# Editing a minibinder against pyridoxamine 5'-phosphate oxidase

The target is pyridoxamine 5'-phosphate oxidase from Mycobacterium.

Target sequence: MAQRELEELSDAECFELLATGRVGRLVYQDDLGPLAVPVNYAMAGHDIVLRVEGGAKQAAMAQPMLAFEVDHVDEGQQSAWSVLVRGPGAEVDMERIPALLREMDGHFPKPWALGIHNVWLRIVPTTITGRRLGGQRRSW

Starting binder: NLSKLLKKMILEILKLMDESYKSDDDESLEELIKLYKEFKKAFKEAKKNGEDDDEDLEINELFIDYTEESIEFLKERRQ

Predicted complex (target, then binder):
């Protein structure tokens, strides 16, 4: 019997889900209020590495805390999940990019769906929360 | 550590890659491919001369894989 209750995810499950995605939403404020901007991303360990445009970088870097959200909806299996990350961000110095490539085992953000943004931003999570609705549990 | 020449070429290739993603013109992609070929040649020479340590070798191999995937995508998008 399938249950359709909202399940809170563990930190580990949240990081596993983040590792499967390529696009998320960077959340910040500008003069008009809150914004959510689609961005390409990949994981460096537990840190979120993003590609953003210069204007978004400036607005995001003016804030002590950023939020980052990824979600997925599978209509075929009638399931969905979302993960929200909060933490400070910092621009990645271009001279550090080769070392970052090794840290990420070559898994850089791939902007194939959203075009390219030429600024590298790294978010260090201080909180991570996630929820899942439906879906199959993994069996061992 | 990565040699300064190869690290500089990585950064230049990343910049050209960004330009090639911004537009569908063939000229930007041709320039990217040309510089990438020079990178591969320089890396081959660095390996032959024993100039890379294990970390530098890993970085350059990963960069080759990443760049090959990006160039393939850019070619397909232009079709």

All structures and effects on binding here are computed predictions, presumably reasonable guesses but not measurements.

## Phe63→Tyr

Phe63, in the binder's third helix, packs on target Leu101. Making it tyrosine is expected to reduce affinity sharply. The mutant has no reliably modelled binding position, perhaps because the added hydroxyl fits poorly against a nonpolar surface.

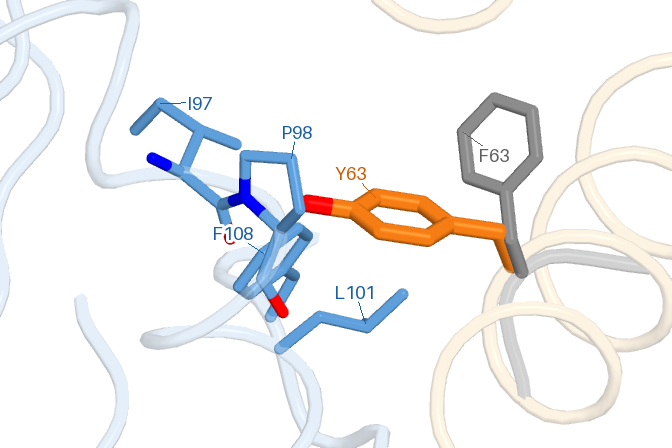
Phe63→Tyr overlaid near target Ile97, Pro98, Leu101 and Phe108, with the old side chain gray, the new one orange and the target blue. Each close-up shows one of several predicted models, with close polar atoms joined by dashes; the text follows the consensus of the predictions, so the two can differ.

## Leu11→Arg/Glu55→Arg/Leu62→Glu

Leu11, in the first helix, rests on target Pro98. In the third, Glu55 meets target Arg102, and Leu62 covers target Leu101, Asp105 and Gly106. Predicted affinity decreases. The binder docks differently, with Glu62 forming a salt bridge to target Arg51 and Arg55 lying near the like-charged target Arg22. Charging two nonpolar contact positions probably disfavors the original fit.

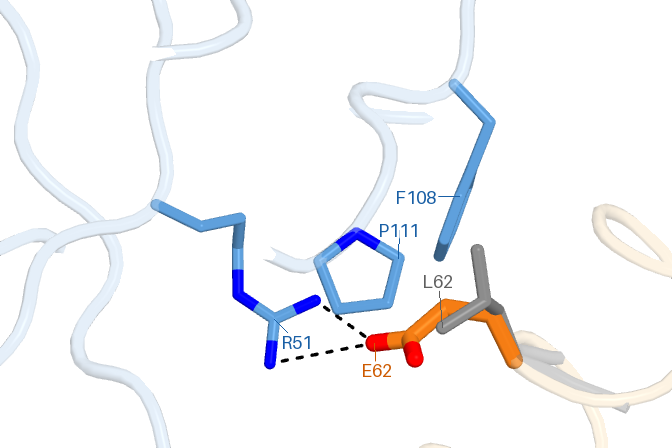
Leu62→Glu with target Arg51, Phe108 and Pro111.

## Glu58→Gln/Leu62→Ile/Tyr66→Met

Along the third helix, Glu58 pairs with target Arg102 but lies near the acidic Asp105, Leu62 covers target Leu101, and Tyr66 packs on target Phe108. This mutant's predicted affinity is lower. Gln58 hydrogen-bonds to target Arg102 and Asp105, Ile62 reaches Phe108, and Met66 adds Trp120. However, the binder shifts and its Asp18 loses a salt bridge to target Arg51, so local gains may be outweighed elsewhere.

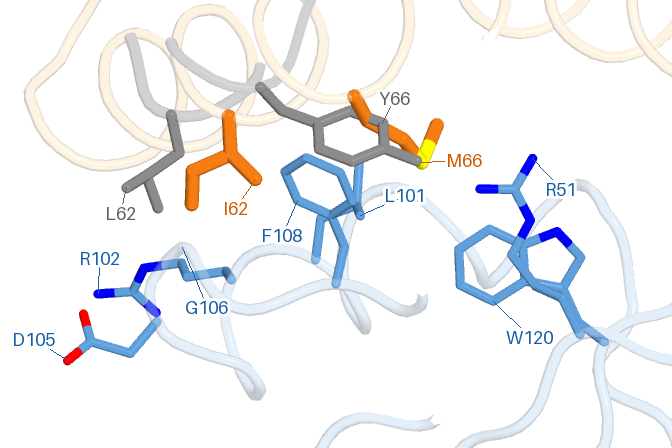
Leu62→Ile/Tyr66→Met with target Leu101, Phe108 and Trp120.

## Leu11→Ala/Leu14→Met/Tyr21→Val

These first-helix residues touch target Pro98, Ile97 and Pro111, respectively. Predicted affinity decreases steeply, and the model cannot place the binder with confidence. Shrinking two side chains may strip too much packing from this helix. The starting sequence remains the working design.

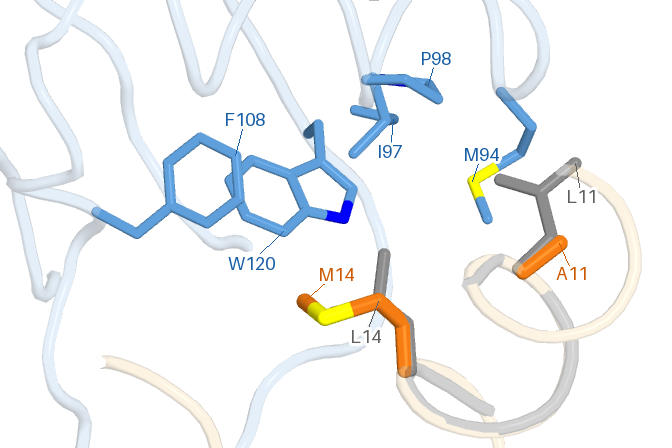
Leu11→Ala/Leu14→Met overlaid near target Met94, Ile97 and Pro98.

## Phe63→Val/Phe73→Met

Phe63 lies on target Leu101, and Phe73, farther along the helix, on target Trp112. The pair is expected to enhance affinity and becomes the working design. Val63 now touches target Pro98 and Met73 target Pro111. The binder shifts, bringing Leu11 onto target Glu95 and Leu14 onto Met94 and Pro98, although Asp18 loses its salt bridge. Removing the rigid rings may let the helices settle better, but neither edit is isolated.

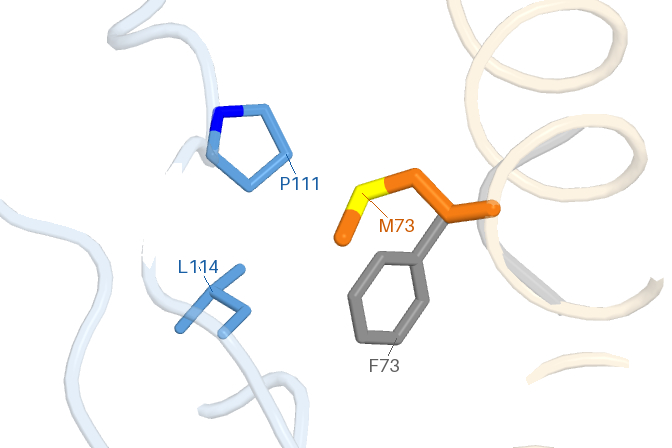
Phe73→Met with target Pro111 and Leu114.

## Tyr21→Leu/Ala42→Val/Asp65→Leu

Tyr21 now packs on target Asn118, while Ala42, in the second helix, and Asp65 have no lasting target contact. Predicted affinity is essentially unchanged, and the edits are not kept. Leu21 retains the Asn118 contact and Leu65 reaches target Phe108, but Tyr66 loses its hydrogen bond to target Trp120. Gains and losses may cancel.

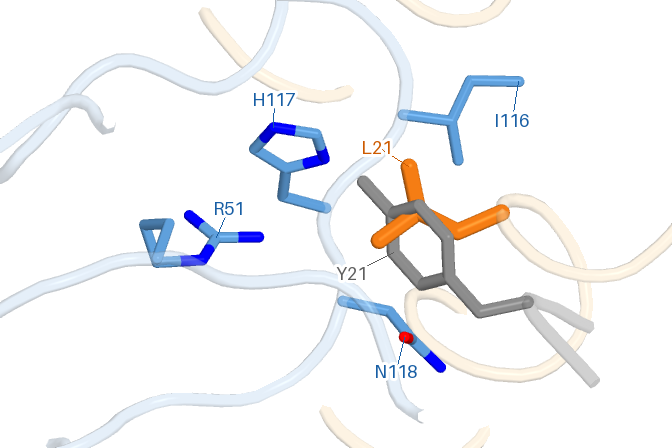
Tyr21→Leu with target Arg51, Ile116, His117 and Asn118.

## Ile59→Glu

Ile59, in the third helix, packs on target Pro98 and Arg102. With glutamate here, predicted affinity increases, and the edit joins the working design. Glu59 keeps both contacts and takes over the Arg102 salt bridge from binder Glu58. Glutamate likely suits this spot because its methylene groups can pack while its carboxylate meets the positive charge.

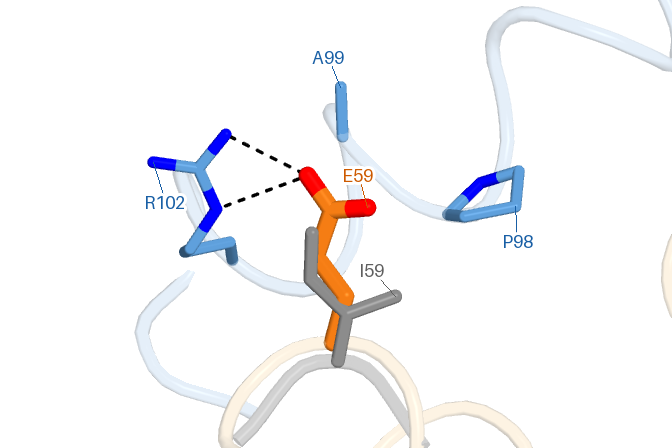
Ile59→Glu with target Pro98, Ala99 and Arg102.

## Tyr21→Asp/Glu58→Asp/Met73→Tyr

Tyr21 now hydrogen-bonds to target Arg51 as well as touching Asn118. Glu58 rests on target Arg102, and Met73 on Pro111. The combination is expected to reduce affinity. Tyr73 keeps its contact, but Asp21 trades Arg51 for target His117 and the Asn118 backbone, and Asp58 loses steady contact. The aspartates may be too short to replace what is lost.

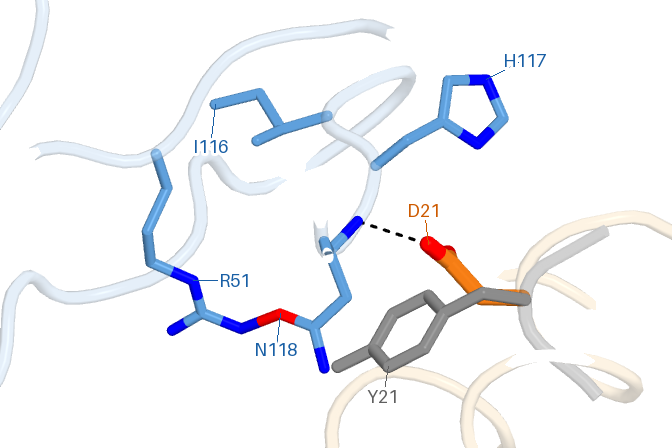
Tyr21→Asp with target Arg51, Ile116, His117 and Asn118.

## Ile10→Tyr/Glu55→Lys

Ile10 only grazes target Pro98, as Glu55 does target Arg102. Predicted affinity is much lower. Both new side chains pack on those same partners, but Lys55 sets a positive charge beside Arg102. Repulsion is a plausible cause, though the bulk of Tyr10 could contribute.

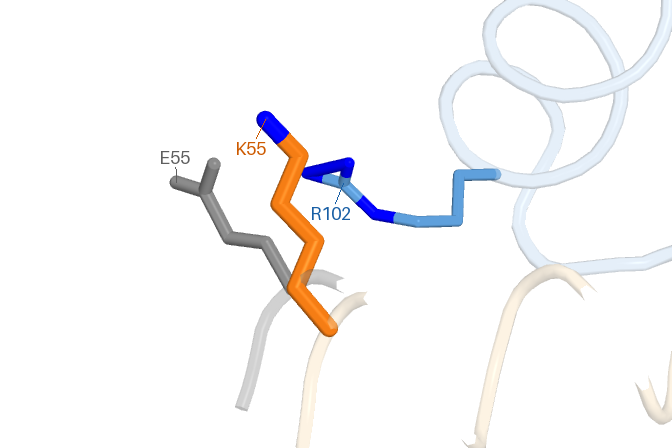
Glu55→Lys with target Arg102.

## Glu59→Asp/Val63→Tyr/Tyr66→Val

Glu59 pairs with target Arg102, and Val63 touches Pro98. Tyr66 packs on target Ile97, Leu101, Phe108 and Trp120, with hydrogen bonds to Asn118 and Trp120. A large decrease in predicted affinity follows. The binder adopts another orientation, with Asp59 paired to target Lys110, Tyr63 on Leu101 and Phe108, and Val66 on only Ile97 and Leu101. Losing the ring at 66 is probably costly, and tyrosine at 63 was already disfavored on its own.

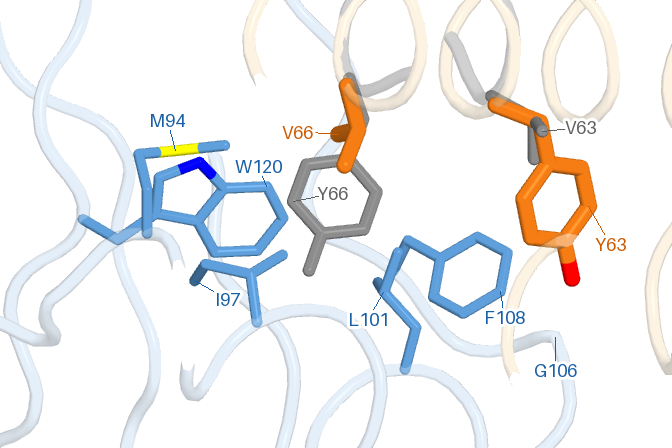
Val63→Tyr/Tyr66→Val with target Ile97, Leu101, Phe108 and Trp120.

## Tyr21→Trp/Glu58→Ser/Ser70→Asp

Tyr21 contacts target Arg51 and Asn118, Glu58 lies on Arg102, and Ser70 brushes Arg51. These edits are expected to reduce affinity greatly. No dependable complex emerges, so there are no new contacts to explain the result.

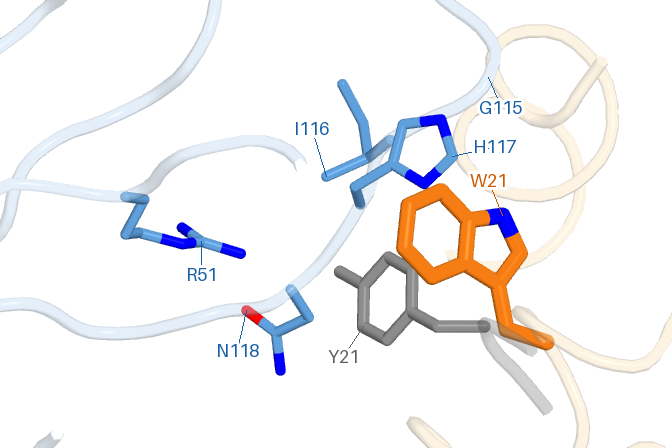
Tyr21→Trp overlaid near target Arg51, Ile116 and Asn118.

## Glu58→Tyr/Ser70→Asp

Glu58 sits by target Arg102 and Asp105, and Ser70 at the edge of Arg51. Predicted affinity is again far lower, with the binder's placement uncertain. Asp70 might seem a natural partner for the arginine, but it could crowd binder Glu69, which already pairs with it. Both mutants carrying Asp70 also replace Glu58, so the cause stays open.

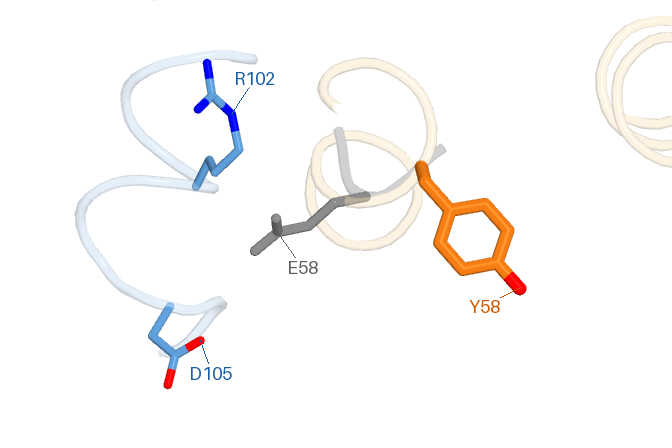
Glu58→Tyr overlaid near target Arg102 and Asp105.

## Lys22→Glu

Lys22, in the first helix, has no persistent target contact in the working design. Reversing its charge is expected to reduce affinity. Glu22 finds no steady partner either, so the contacts do not explain the change.

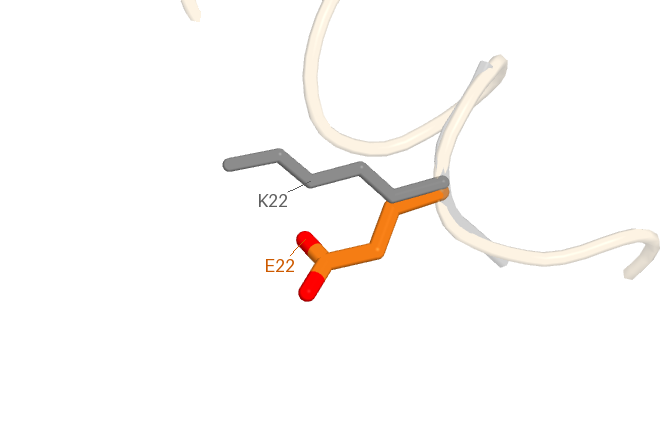
Lys22→Glu, with no target residue close enough to draw.

## Tyr21→Gln/Glu59→Ile/Glu76→Arg

Tyr21 hydrogen-bonds to target Arg51, Glu59 pairs with Arg102, and Glu76 touches Leu114. Predicted affinity decreases markedly. Gln21 packs on target Ile116 and Asn118, Ile59 on Pro98 and Arg102, and Arg76 on Leu114. Packing survives, but the polar links from 21 and 59 to the arginines do not, and undoing Ile59→Glu likely accounts for part of the loss.

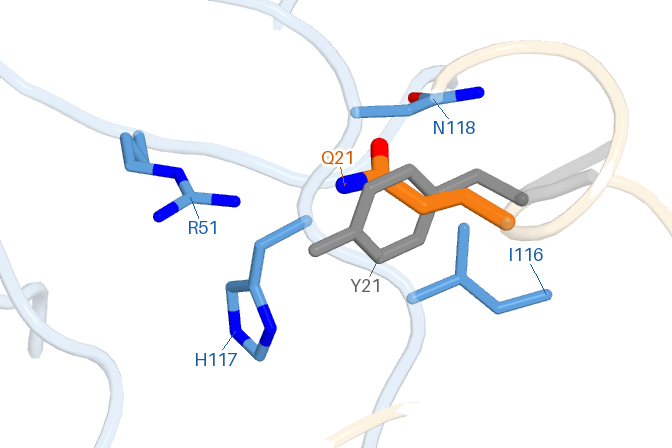
Tyr21→Gln with target Arg51, Ile116, His117 and Asn118.

## Arg77→Ala

Arg77, near the binder's C-terminus, skims target Gly115 and Ile116. Predicted affinity stays about the same, and the edit is not adopted. Ala77 lightly touches target Leu114, suggesting that this peripheral side chain contributes little.

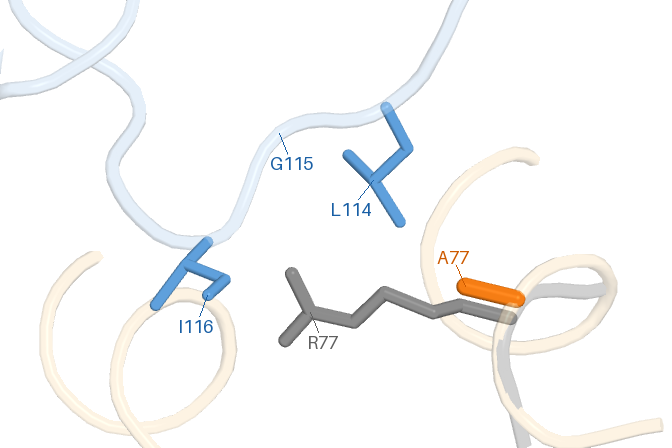
Arg77→Ala with target Leu114, Gly115 and Ile116.

## Leu62→Gly/Glu69→Lys

Leu62 covers target Leu101, Arg102 and Gly106, while Glu69 pairs with target Arg51 and packs on Phe108. The mutant has far lower predicted affinity. It binds in a different arrangement, where both new residues make only glancing contact. Glycine removes packing and tends to destabilize helices, and lysine would repel Arg51, so either could be responsible.

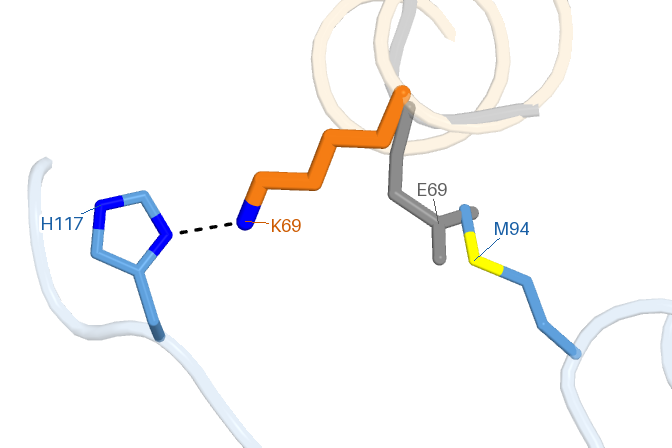
Glu69→Lys with target Met94 and His117.

## Tyr21→Leu/Lys22→Glu/Leu62→Ala

Tyr21 contacts target Arg51 and Asn118, Lys22 has no steady partner, and Leu62 covers target Leu101, Arg102 and Gly106. Predicted affinity is higher, making this the working design.

Leu21 packs on target Pro111 and forms a backbone-to-backbone hydrogen bond with Gly115. Glu22 packs on target Ile116 and hydrogen-bonds to His117, while Ala62 still touches Leu101 and Arg102. Binder Asp18 and Tyr66 now engage target Arg51, although Glu59 loses its salt bridge.

Lys22→Glu alone lowered predicted affinity, and Tyr21→Leu belonged to a neutral mutant, so context appears to matter. Smaller side chains at 21 and 62 may let Glu22 reach the target loop, with alanine supporting the helix as glycine would not.

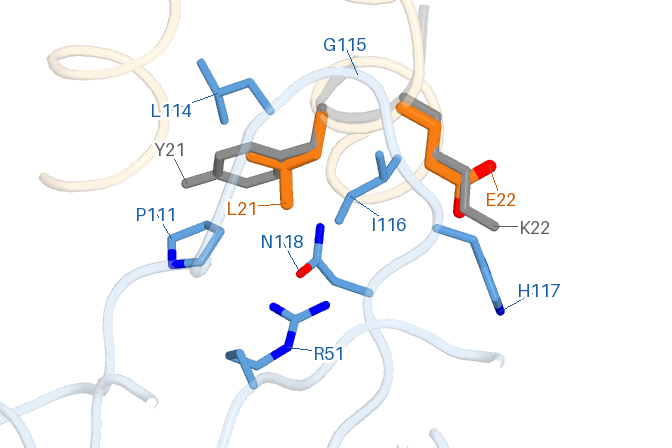
Tyr21→Leu/Lys22→Glu with target Pro111, Gly115, Ile116 and His117.

## Ser28→Ile/Asp54→Glu/Leu74→Ile

Ser28, in the second helix, and Asp54 and Leu74, in the third, make no regular target contact. Predicted affinity holds level, and the edits are left out. Only Ile74 grazes the target, at Leu114. New contacts from binder Met73 to target Lys110 and from Arg77 to the Pro111 backbone bring no evident benefit.

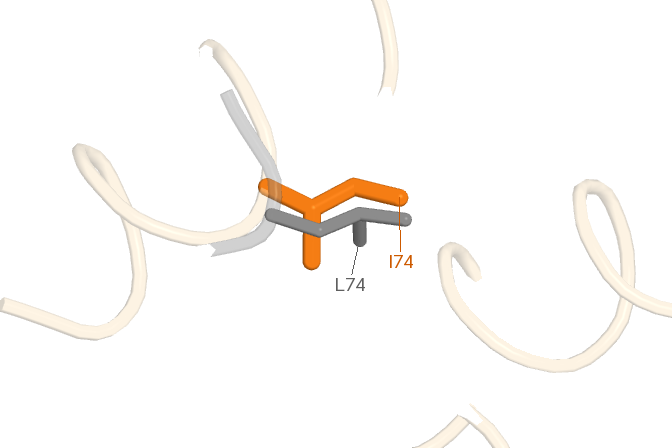
Leu74→Ile, with no target residue close enough to draw.

## The final design

The best design carries Tyr21→Leu/Lys22→Glu/Ile59→Glu/Leu62→Ala/Phe63→Val/Phe73→Met. Its predicted affinity is far higher than the starting binder's, and its interface is modelled confidently.

Final binder: NLSKLLKKMILEILKLMDESLESDDDESLEELIKLYKEFKKAFKEAKKNGEDDDEDLEENEAVIDYTEESIEMLKERRQ

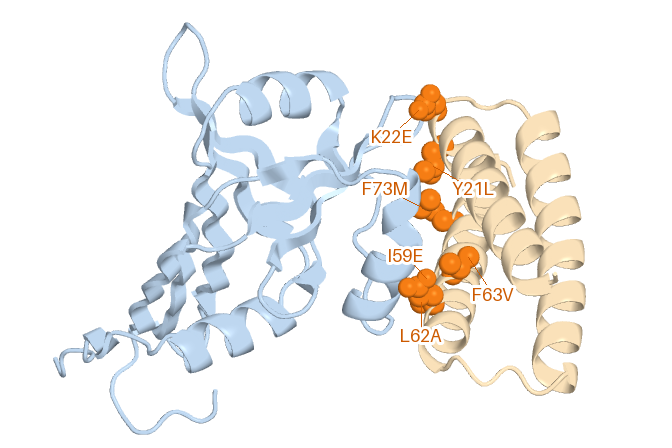
The final complex, with the target pale blue, the binder pale orange and the changed side chains as orange spheres.

## What the target wants from a binder

The predictions favor modest nonpolar side chains against the target's helical stretch from Met94 to Arg102: leucines at binder positions 11 and 14, alanine at 62 and valine at 63. A larger residue suits position 66, where tyrosine spans target Leu101, Phe108 and Trp120 and hydrogen-bonds to Arg51. Along the target loop, Leu21 and Met73 pack on Pro111, and Glu22 meets His117, though it is favored only in combination.

Acidic binder residues complement the basic rim, with Asp18 at target Arg51, Glu69 at Lys110, and Glu58 and Glu59 beside Arg102. Of the adopted edits, only Ile59→Glu has support on its own.

The predictions disfavor tyrosine at 63. With less certainty, since the edits came in groups, they also argue against positive charge at 55 or 69, glycine at 62, aspartate at 70, and replacing Leu11, Glu58 or Tyr66.